Substitutions in an antibody Fv designed against a helix-turn-helix domain protein

Target sequence: MKYNEILRKERKKRNIKVKDLAEVLNVKEDTYYKYEQGKNEPDLDTMIKLADYYNVSMDYISGRYEDKRNKDT

Starting Fv, with VH and VL each numbered sequentially: VH: QVQLVQSGAEVKKPGSSVKVSCKASGYTFTRRLINWVRQAPGQGLEWMGRVYAGSGYTDYAEKFKKRVTITADKSTSTAYMELSSLRSEDTAVYYCARVEGILLAPAYWGQGTLVTVSS VL: EIVLTQSPDFQSVTPKEKVTITCSANSALNIVYWYQQKPDQSPKLWVHGKKPADSGVPSRFSGSGSGTDFTLTINSLEAEDAATYYCHHDYKSSATFGGGTKVEIK

Here is the predicted structure of the unmutated complex.
Amino acid sequence: MKYNEILRKERKKRNIKVKDLAEVLNVKEDTYYKYEQGKNEPDLDTMIKLADYYNVSMDYISGRYEDKRNKDT
Amino acid sequence: QVQLVQSGAEVKKPGSSVKVSCKASGYTFTRRLINWVRQAPGQGLEWMGRVYAGSGYTDYAEKFKKRVTITADKSTSTAYMELSSLRSEDTAVYYCARVEGILLAPAYWGQGTLVTVSS
Amino acid sequence: EIVLTQSPDFQSVTPKEKVTITCSANSALNIVYWYQQKPDQSPKLWVHGKKPADSGVPSRFSGSGSGTDFTLTINSLEAEDAATYYCHHDYKSSATFGGGTKVEIK
């Protein structure tokens, strides 16, 4: 599963609105939608913030360890 | 019961280095950003940088970039801030602060560590 | 890098009166955060954008604004609100604080 599919999955699972997430990431809603569509890749800073936001590892959210939460805990 | 417990106060000479520790407990250390913020006596808050504990990724304020090193030790759940080439204007209270994910802002602060730089 | 300019530096305000603190950014932001700090204490996250950061923050505190101009409001000042307030932002790989606003009880 690619990063964009993981981002969509985690947001949908938590019933989070794009408006609210884009606000705290300090990006426009359209920019965030493009992350979930795979049209624009988030920079490393944004990916780390998303991992923190969802309380998941960077390995998971980047697509390295699908369905694993945290191998480093 | 997130806790951040910092190392004790230090007195340093100009030109030396200081390394402040921040022991974290009550959460998954590797999933969170930790910021370092300082405050000189009678002055405002100054962001120094941050570390993502899971990977060791860091961001530094331009002002400190050449003198600060921020690290995280996963085995002890401890973040560190080391400031080199100390000057008298580096006298300050140094804070670590953990980001709260749904806010994406520092929400849990250590008690602060006074570093005094004097000859 | 984003610069946050707070105004005023200092206010002495009669209890029960309204306090307004401004934070101006040199670039447009979606959100700023407000911190409260009392003497000899760590800063506390107080207002997240427009709302109190958690249930421990009194409802008399609120934030407003968008773009480059943001305001913290205390609609009826209480004695325990005497503190210094900082605005803060995090954008890309950088974060910063405003210079602070000290609020005292007159």
């Amino acid at each position: 599963m690619k990063y964009n599919e993981i981002l969509r999955k985690e947001r949908k699972k938590r019933n989070i609105k794009v408006k609210d997430l884009a606000e705290v990431l300090n990006v426009k809603e359209d920019t965030y939608y493009k992350y979930e569509q795979g049209k624009n890749e988030p920079d490393l800073d944004t990916m780390i913030k998303l991992a923190d936001y969802y309380n998941v590892s960077m390995d998971y959210i980047s697509g390295r360890y699908e369905d694993k939460r945290n191998k480093d805990t | 019961q997130v806790q951040l417990v910092q190392s004790g106060a230090e007195v340093k000479k100009p030109g030396s280095s200081v390394k402040v520790s921040c022991k974290a407990s009550g959460y998954t250390f590797t999933r969170r950003l930790i910021n370092w913020v300082r405050q000189a006596p009678g002055q405002g808050l100054e962001w120094m940088g941050r570390v993502y504990a899971g990977s060791g990724y860091t961001d530094y304020a331009e002002k400190f970039k050449k003198r600060v090193t921020i690290t995280a030790d996963k085995s002890t759940s401890t973040a560190y801030m080391e400031l080199s080439s100390l000057r008298s204007e580096d006298t300050a209270v140094y804070y670590c602060a953990r980001v709260e994910g749904i806010l994406l802002a520092p929400a849990y602060w250590g008690q602060g560590t006074l570093v005094t730089v004097s000859s | 890098e984003i610069v946050l300019t707070q105004s005023p530096d200092f206010q002495s305000v009669t209890p029960k009166e309204k306090v307004t603190i401004t934070c101006s950014a040199n670039s447009a932001l979606n959100i700023v955060y407000w911190y409260q700090q009392k003497p000899d204490q760590s800063p506390k996250l107080w207002v997240h954008g427009k709302k109190p950061a958690d249930s421990g923050v009194p409802s008399r505190f609120s934030g407003s604004g968008s773009g480059t101009d943001f305001t913290l409001t205390i609609n009826s000042l209480e004695a325990e609100d005497a503190a210094t307030y900082y605005c803060h932002h995090d954008y890309k790989s950088s974060a910063t604080f405003g210079g602070g606003t000290k609020v005292e009880i007159k």

All structures and outcomes below are computed predictions, and none was measured experimentally.

Trial 1. In silico, VH Leu103→Pro with VL Lys92→Leu greatly lowered predicted affinity relative to the starting design. VH Leu103 had only grazed target Val24, while the VL Lys92 backbone had hydrogen-bonded to target Lys49. The variant could not be placed reliably, leaving the cause uncertain.

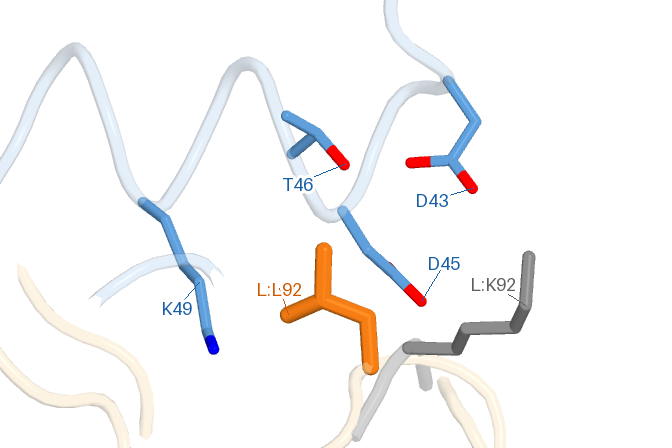
VL Lys92→Leu near target Asp43, Asp45 and Lys49, with the old side chain gray, the new one orange and target residues blue. Dashes in these pictures mark polar contacts in a single prediction; some don't hold up in repeat predictions, and the text doesn't count them.

Trial 2. Versus the starting design, the variant with VH Arg31→Leu and VH Ile102→Pro was predicted to be the stronger binder, and both substitutions were carried forward. In CDR-H1, Leu31 gave up arginine's hydrogen bond to the target Asn55 backbone but lay against target Asn55, Val56 and now Ser57. VH Pro102, like isoleucine, only brushed target Val24 and Tyr53. Elsewhere, VL Ile31 gained contact with target Val24, and VH Thr30 lost its hold on target Asp72. Nonpolar coverage of the target loop or a stiffer CDR-H3 may have helped.

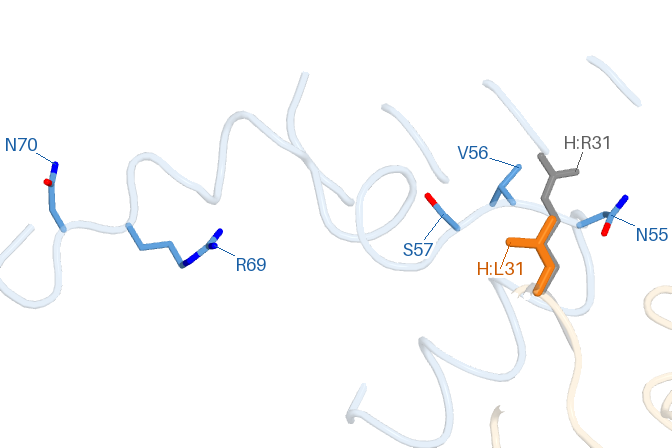
VH Arg31→Leu beside target Asn55, Val56 and Ser57.

Trial 3. Per the model, VH Leu31→Gln with VL Ile31→Tyr probably impaired recognition of the target relative to the best design so far. VH Gln31 hydrogen-bonded to target Asn55 and still touched Val56 and Ser57, while VL Tyr31 kept isoleucine's contacts with target Glu23 and Val24. VL Asn30 also gained a hydrogen bond to target Asn26. These contacts did not explain the decline.

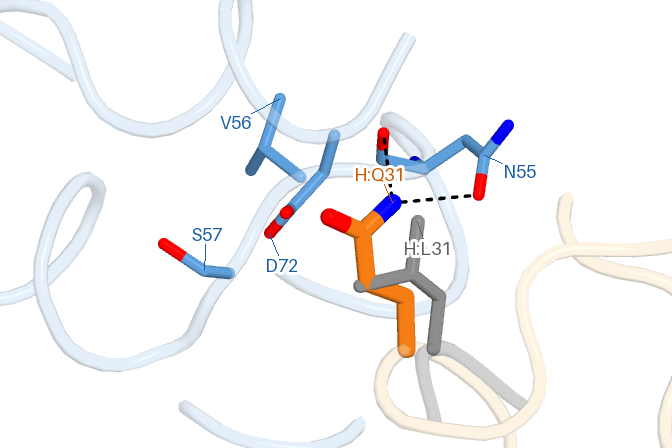
VH Leu31→Gln beside target Asn55, Val56 and Ser57.

Trial 4. Put simply, VH Asp59→His with VL Asn30→Asp made the modelled binder stick much less tightly. VH His59 replaced a like-charge encounter with target Asp45 by a hydrogen bond. However, VL Asp30 lost asparagine's hydrogen bonds to the backbone of target Ala22 and Val27 and its contact with Glu23, retaining only Asn26. A carboxylate cannot donate hydrogen bonds as an amide does, and this loss may have outweighed any gain in VH.

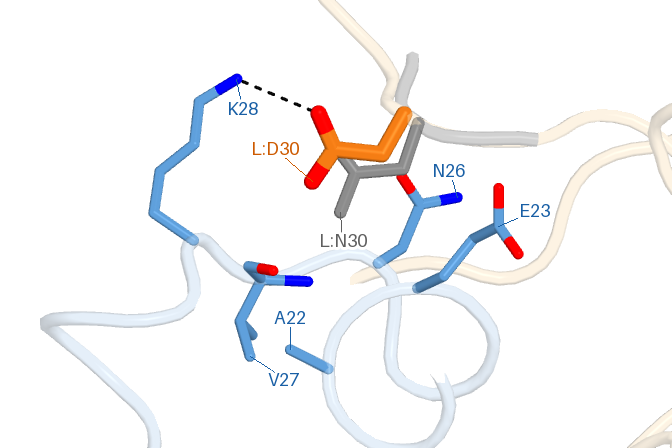
VL Asn30→Asp near target Ala22, Glu23, Asn26 and Val27.

Trial 5. With VH Tyr57→Asp and VH Pro102→Gly, predicted binding fell far short of the best design so far. Tyr57 in CDR-H2 had rested against target Leu44 and Ile48, a nonpolar helical surface poorly suited to a short, charged side chain. Glycine may also have loosened CDR-H3, although no dependable binding mode emerged to test either idea.

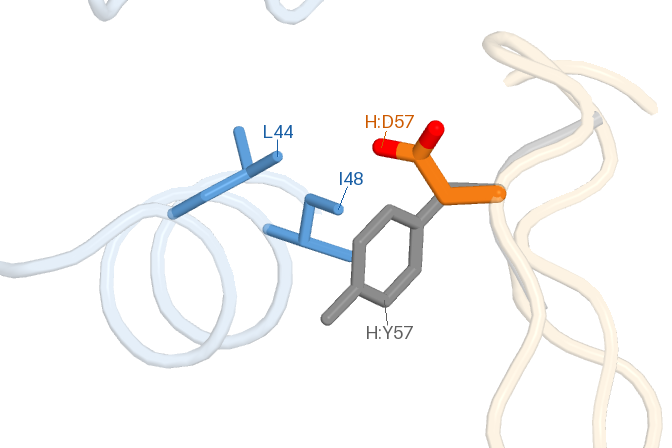
VH Tyr57→Asp, overlaid on the earlier pose, with target Leu44 and Ile48.

Trial 6. In silico, VH Val99→Asn with VL Lys92→Tyr sharply reduced predicted affinity. VH Val99 had contacted target Asp52, and in the best design so far VL Lys92 formed a salt bridge with target Asp43 alongside its backbone hydrogen bond. The variant's position was unresolved, but an uncharged tyrosine could not have preserved that ion pair.

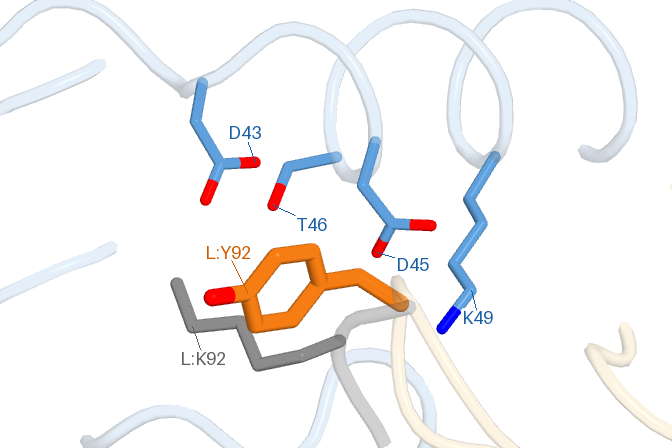
VL Lys92→Tyr, overlaid on the earlier pose, near target Asp43, Asp45 and Lys49.

Trial 7. Versus the best design so far, the variant with VH Leu31→Lys and VH Gly101→Met was predicted to be a far weaker binder, with no trustworthy placement. Lysine put a charge back where leucine had covered target Asn55 to Ser57. Methionine added bulk to CDR-H3 where glycine had just reached target Asp52 and Tyr53, possibly crowding the loop.

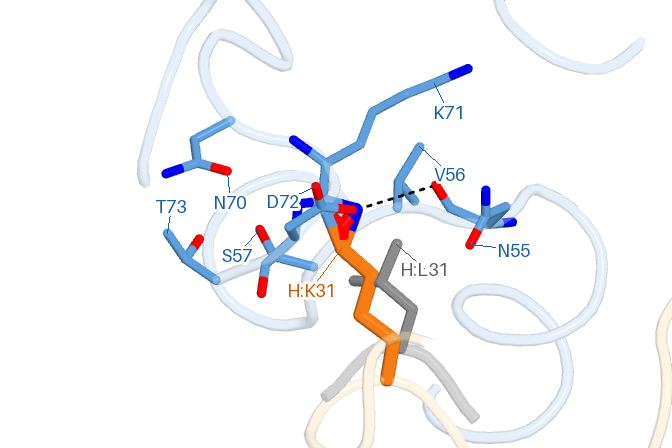
VH Leu31→Lys near target Asn55, Val56 and Ser57.

Trial 8. Per the model, VH Gly101→Arg with VL Asn30→Phe severely impaired recognition, leaving the complex ill defined. Phenylalanine lacked the amide with which VL Asn30 had bonded to the target backbone. The nearness of target Asp52 might have suited a positive charge at VH position 101, but arginine did not rescue this variant.

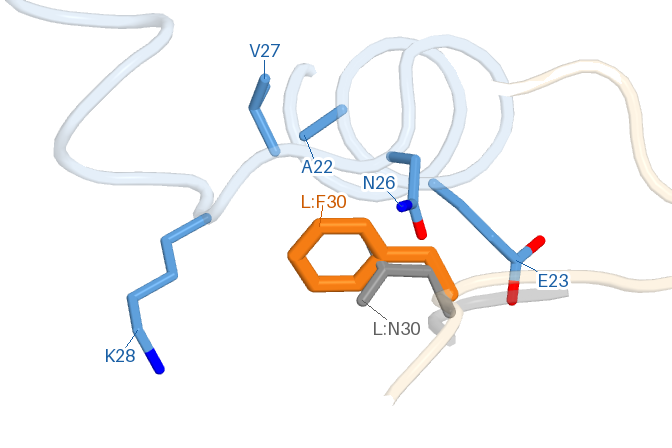
VL Asn30→Phe, overlaid on the earlier pose, near target Ala22, Glu23, Asn26 and Val27.

Trial 9. Put simply, VH Tyr52→Phe with VL Leu29→Val made the modelled binder stick more tightly, and this variant became the best design so far. VH Phe52 kept tyrosine's contacts with target Ile48 and Met58 and added Ala51 and Asp52. Without the hydroxyl, the ring may have settled more closely into this largely nonpolar patch. VL Val29, like leucine, only skimmed target Asn26, and VL Lys92 lost its backbone hydrogen bond to target Lys49. The contacts pointed toward Phe52, but neither substitution was tried alone.

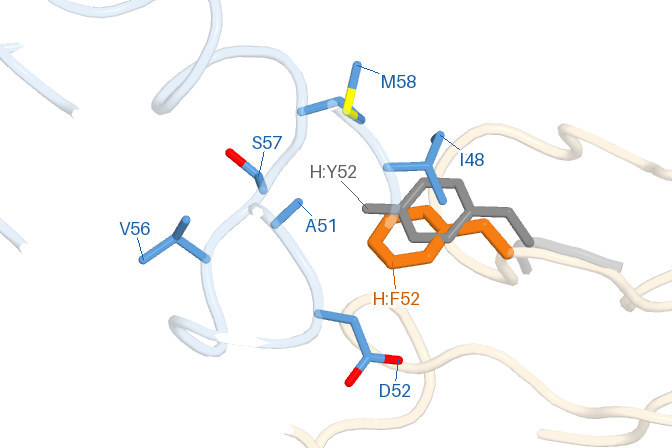
VH Tyr52→Phe among target Ile48, Ala51, Asp52 and Met58.

Trial 10. With VH Leu33→Asn and VH Gly101→Lys, predicted binding dropped far below the best design so far. Leu33 had lain against target Ile48 and Asp52, with its backbone hydrogen-bonded to Asp52. Polar asparagine may have been a poor partner for Ile48, and lysine again enlarged position 101. The new contacts could not be established.

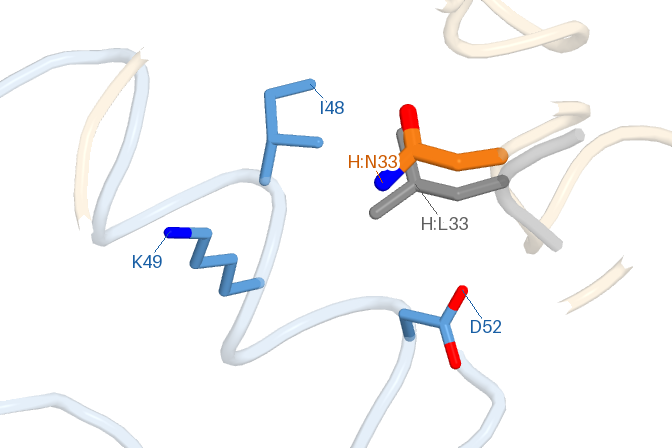
VH Leu33→Asn, overlaid on the earlier pose, near target Ile48, Lys49 and Asp52.

Trial 11. In silico, VL Tyr33→Gly with VL His89→Leu greatly lowered predicted affinity and gave no credible arrangement of the complex. VL Tyr33 had made marginal contact with target Val24, and VL His89 had touched target Asn26. Such modest contacts hardly explained the drop, although removing both rings may have unsettled the VL loops.

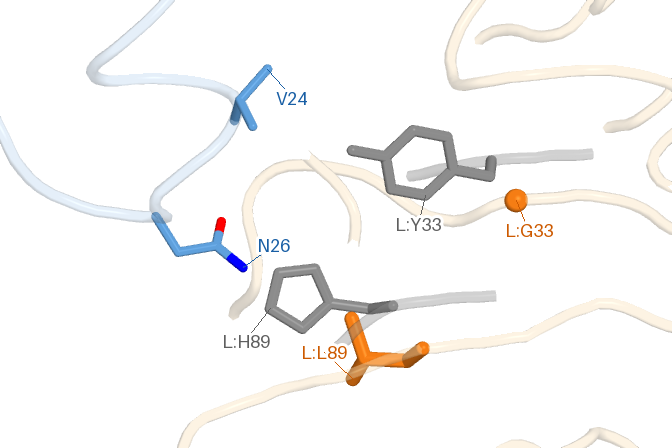
VL Tyr33→Gly and VL His89→Leu near target Val24 and Asn26.

Trial 12. Versus the best design so far, the variant with VL Tyr91→Phe and VL Lys92→Arg was predicted to bind far more weakly. In CDR-L3, Tyr91 had contacted target Asn26 and Lys92 had paired with target Asp43. The substitutions preserved the ring and the charge, so these contacts offered no clear reason, and the variant's own placement was uncertain.

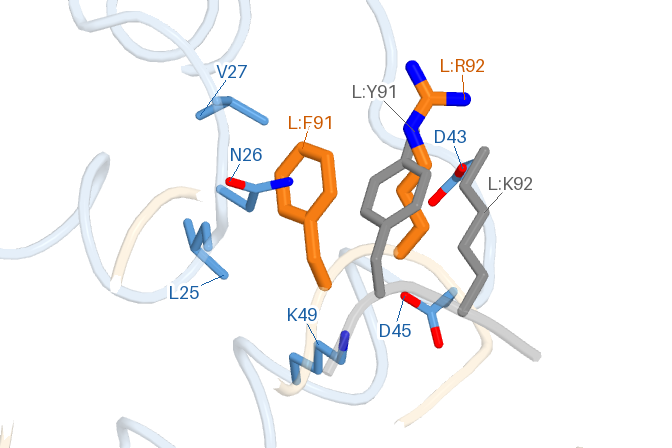
VL Tyr91→Phe and VL Lys92→Arg, overlaid on the earlier pose, near target Asn26 and Asp43.

Trial 13. Per the model, VH Pro102→Tyr with VL Asn30→Ser greatly weakened recognition, and no reliable complex resulted. Tyrosine replaced a compact, rigid VH residue at the fringe of target Val24 and Tyr53. Serine could donate a hydrogen bond but was probably too short to reproduce the VL Asn30 bridge between target Ala22 and Val27.

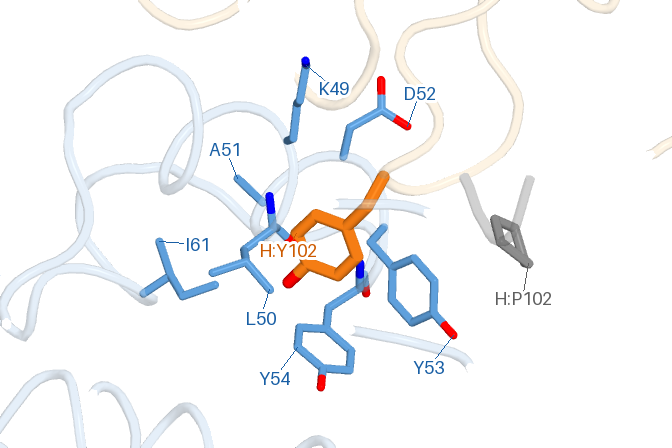
VH Pro102→Tyr, overlaid on the earlier pose, near target Asp52 and Tyr53.

Trial 14. Put simply, VH Gly101→Asp with VL Ile31→Leu made the modelled binder stick far less tightly, without a settled binding mode. VL Ile31 had leaned on target Glu23 and Val24, and leucine changed its branching. Variants with nonpolar, positive and negative residues at VH position 101 had now all fared badly, suggesting a need for glycine's small size or flexibility, though each carried another substitution.

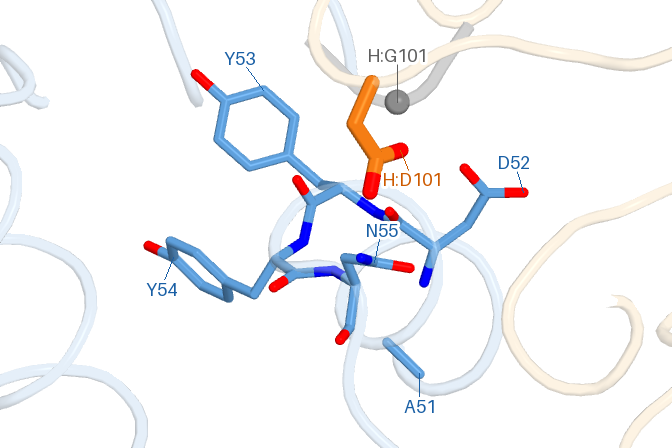
VH Gly101→Asp, overlaid on the earlier pose, near target Asp52 and Tyr53.

Trial 15. With VH Ser55→Asn and VL Lys92→Arg, predicted binding lagged far behind the best design so far, and the variant's orientation was unclear. VH Ser55 had only grazed target Ile48. The shared substitution with trial 12 hinted that arginine was a poor stand-in for lysine opposite target Asp43, but it was never isolated.

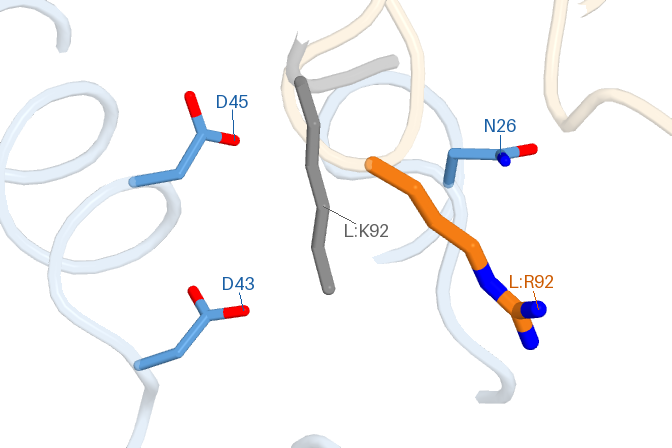
VL Lys92→Arg, overlaid on the earlier pose, near target Asp43 and Asp45.

Trial 16. In silico, VH Leu31→Trp with VH Tyr57→Phe sharply reduced predicted affinity. Tryptophan may have fitted target Asn55 to Ser57 less well than leucine, while phenylalanine removed the hydroxyl from the ring beside target Leu44 and Ile48. Without a dependable model of the complex, the effects could not be separated.

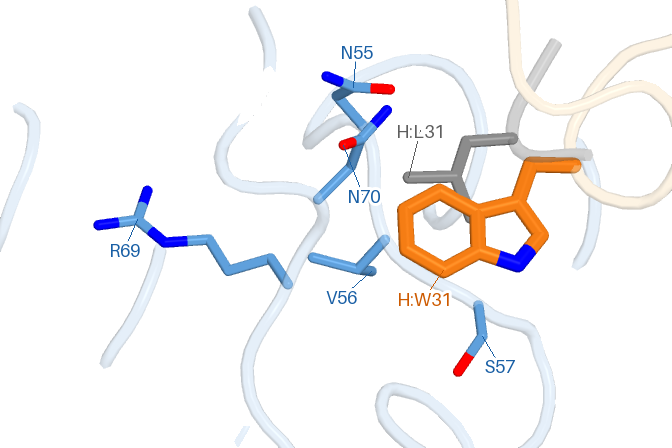
VH Leu31→Trp near target Asn55, Val56 and Ser57.

The best design overall came from trial 9 and carried VH Arg31→Leu, VH Tyr52→Phe, VH Ile102→Pro and VL Leu29→Val. It was predicted to bind far better than the starting design, with moderate confidence in the interface.

Final Fv: VH: QVQLVQSGAEVKKPGSSVKVSCKASGYTFTLRLINWVRQAPGQGLEWMGRVFAGSGYTDYAEKFKKRVTITADKSTSTAYMELSSLRSEDTAVYYCARVEGPLLAPAYWGQGTLVTVSS VL: EIVLTQSPDFQSVTPKEKVTITCSANSAVNIVYWYQQKPDQSPKLWVHGKKPADSGVPSRFSGSGSGTDFTLTINSLEAEDAATYYCHHDYKSSATFGGGTKVEIK

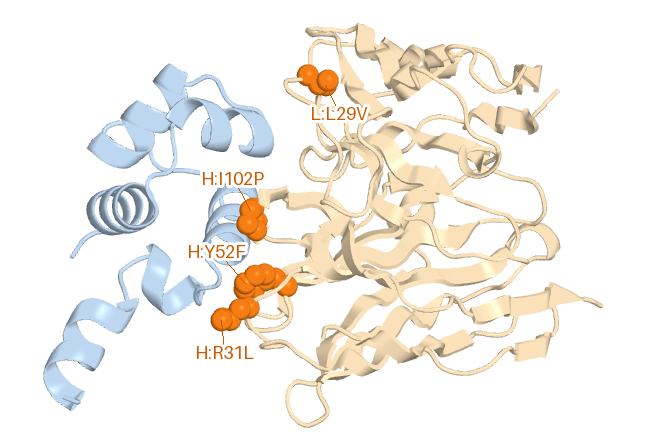
The final complex, with the target pale blue, the binder pale orange and side chains differing from the start as orange spheres.

The predictions favored nonpolar and aromatic side chains over the target's helical surface: VH Leu33, Phe52 and Tyr57 around target Leu44, Ile48 and Met58, VH Leu104 against target Val24, Lys49 and Tyr53, and VL Ile31 against target Glu23 and Val24. They also favored a medium-sized aliphatic residue, VH Leu31, on the target's Asn55 to Ser57 loop, and an amide, VL Asn30, bonding to the backbone of target Ala22 and Val27. The favored design matched charges as well, pairing VH Arg32, VH Arg50, VL Asp90 and VL Lys92 with target Asp52, Asp45, Lys49 and Asp43, respectively, although only Lys92 was varied.

Because substitutions always came in pairs, the cautions remained inferences. The predictions argued against replacing VL Asn30 or VL Lys92, enlarging VH Gly101, exchanging VH Pro102 for glycine or tyrosine, and placing polar or charged side chains against target Ile48.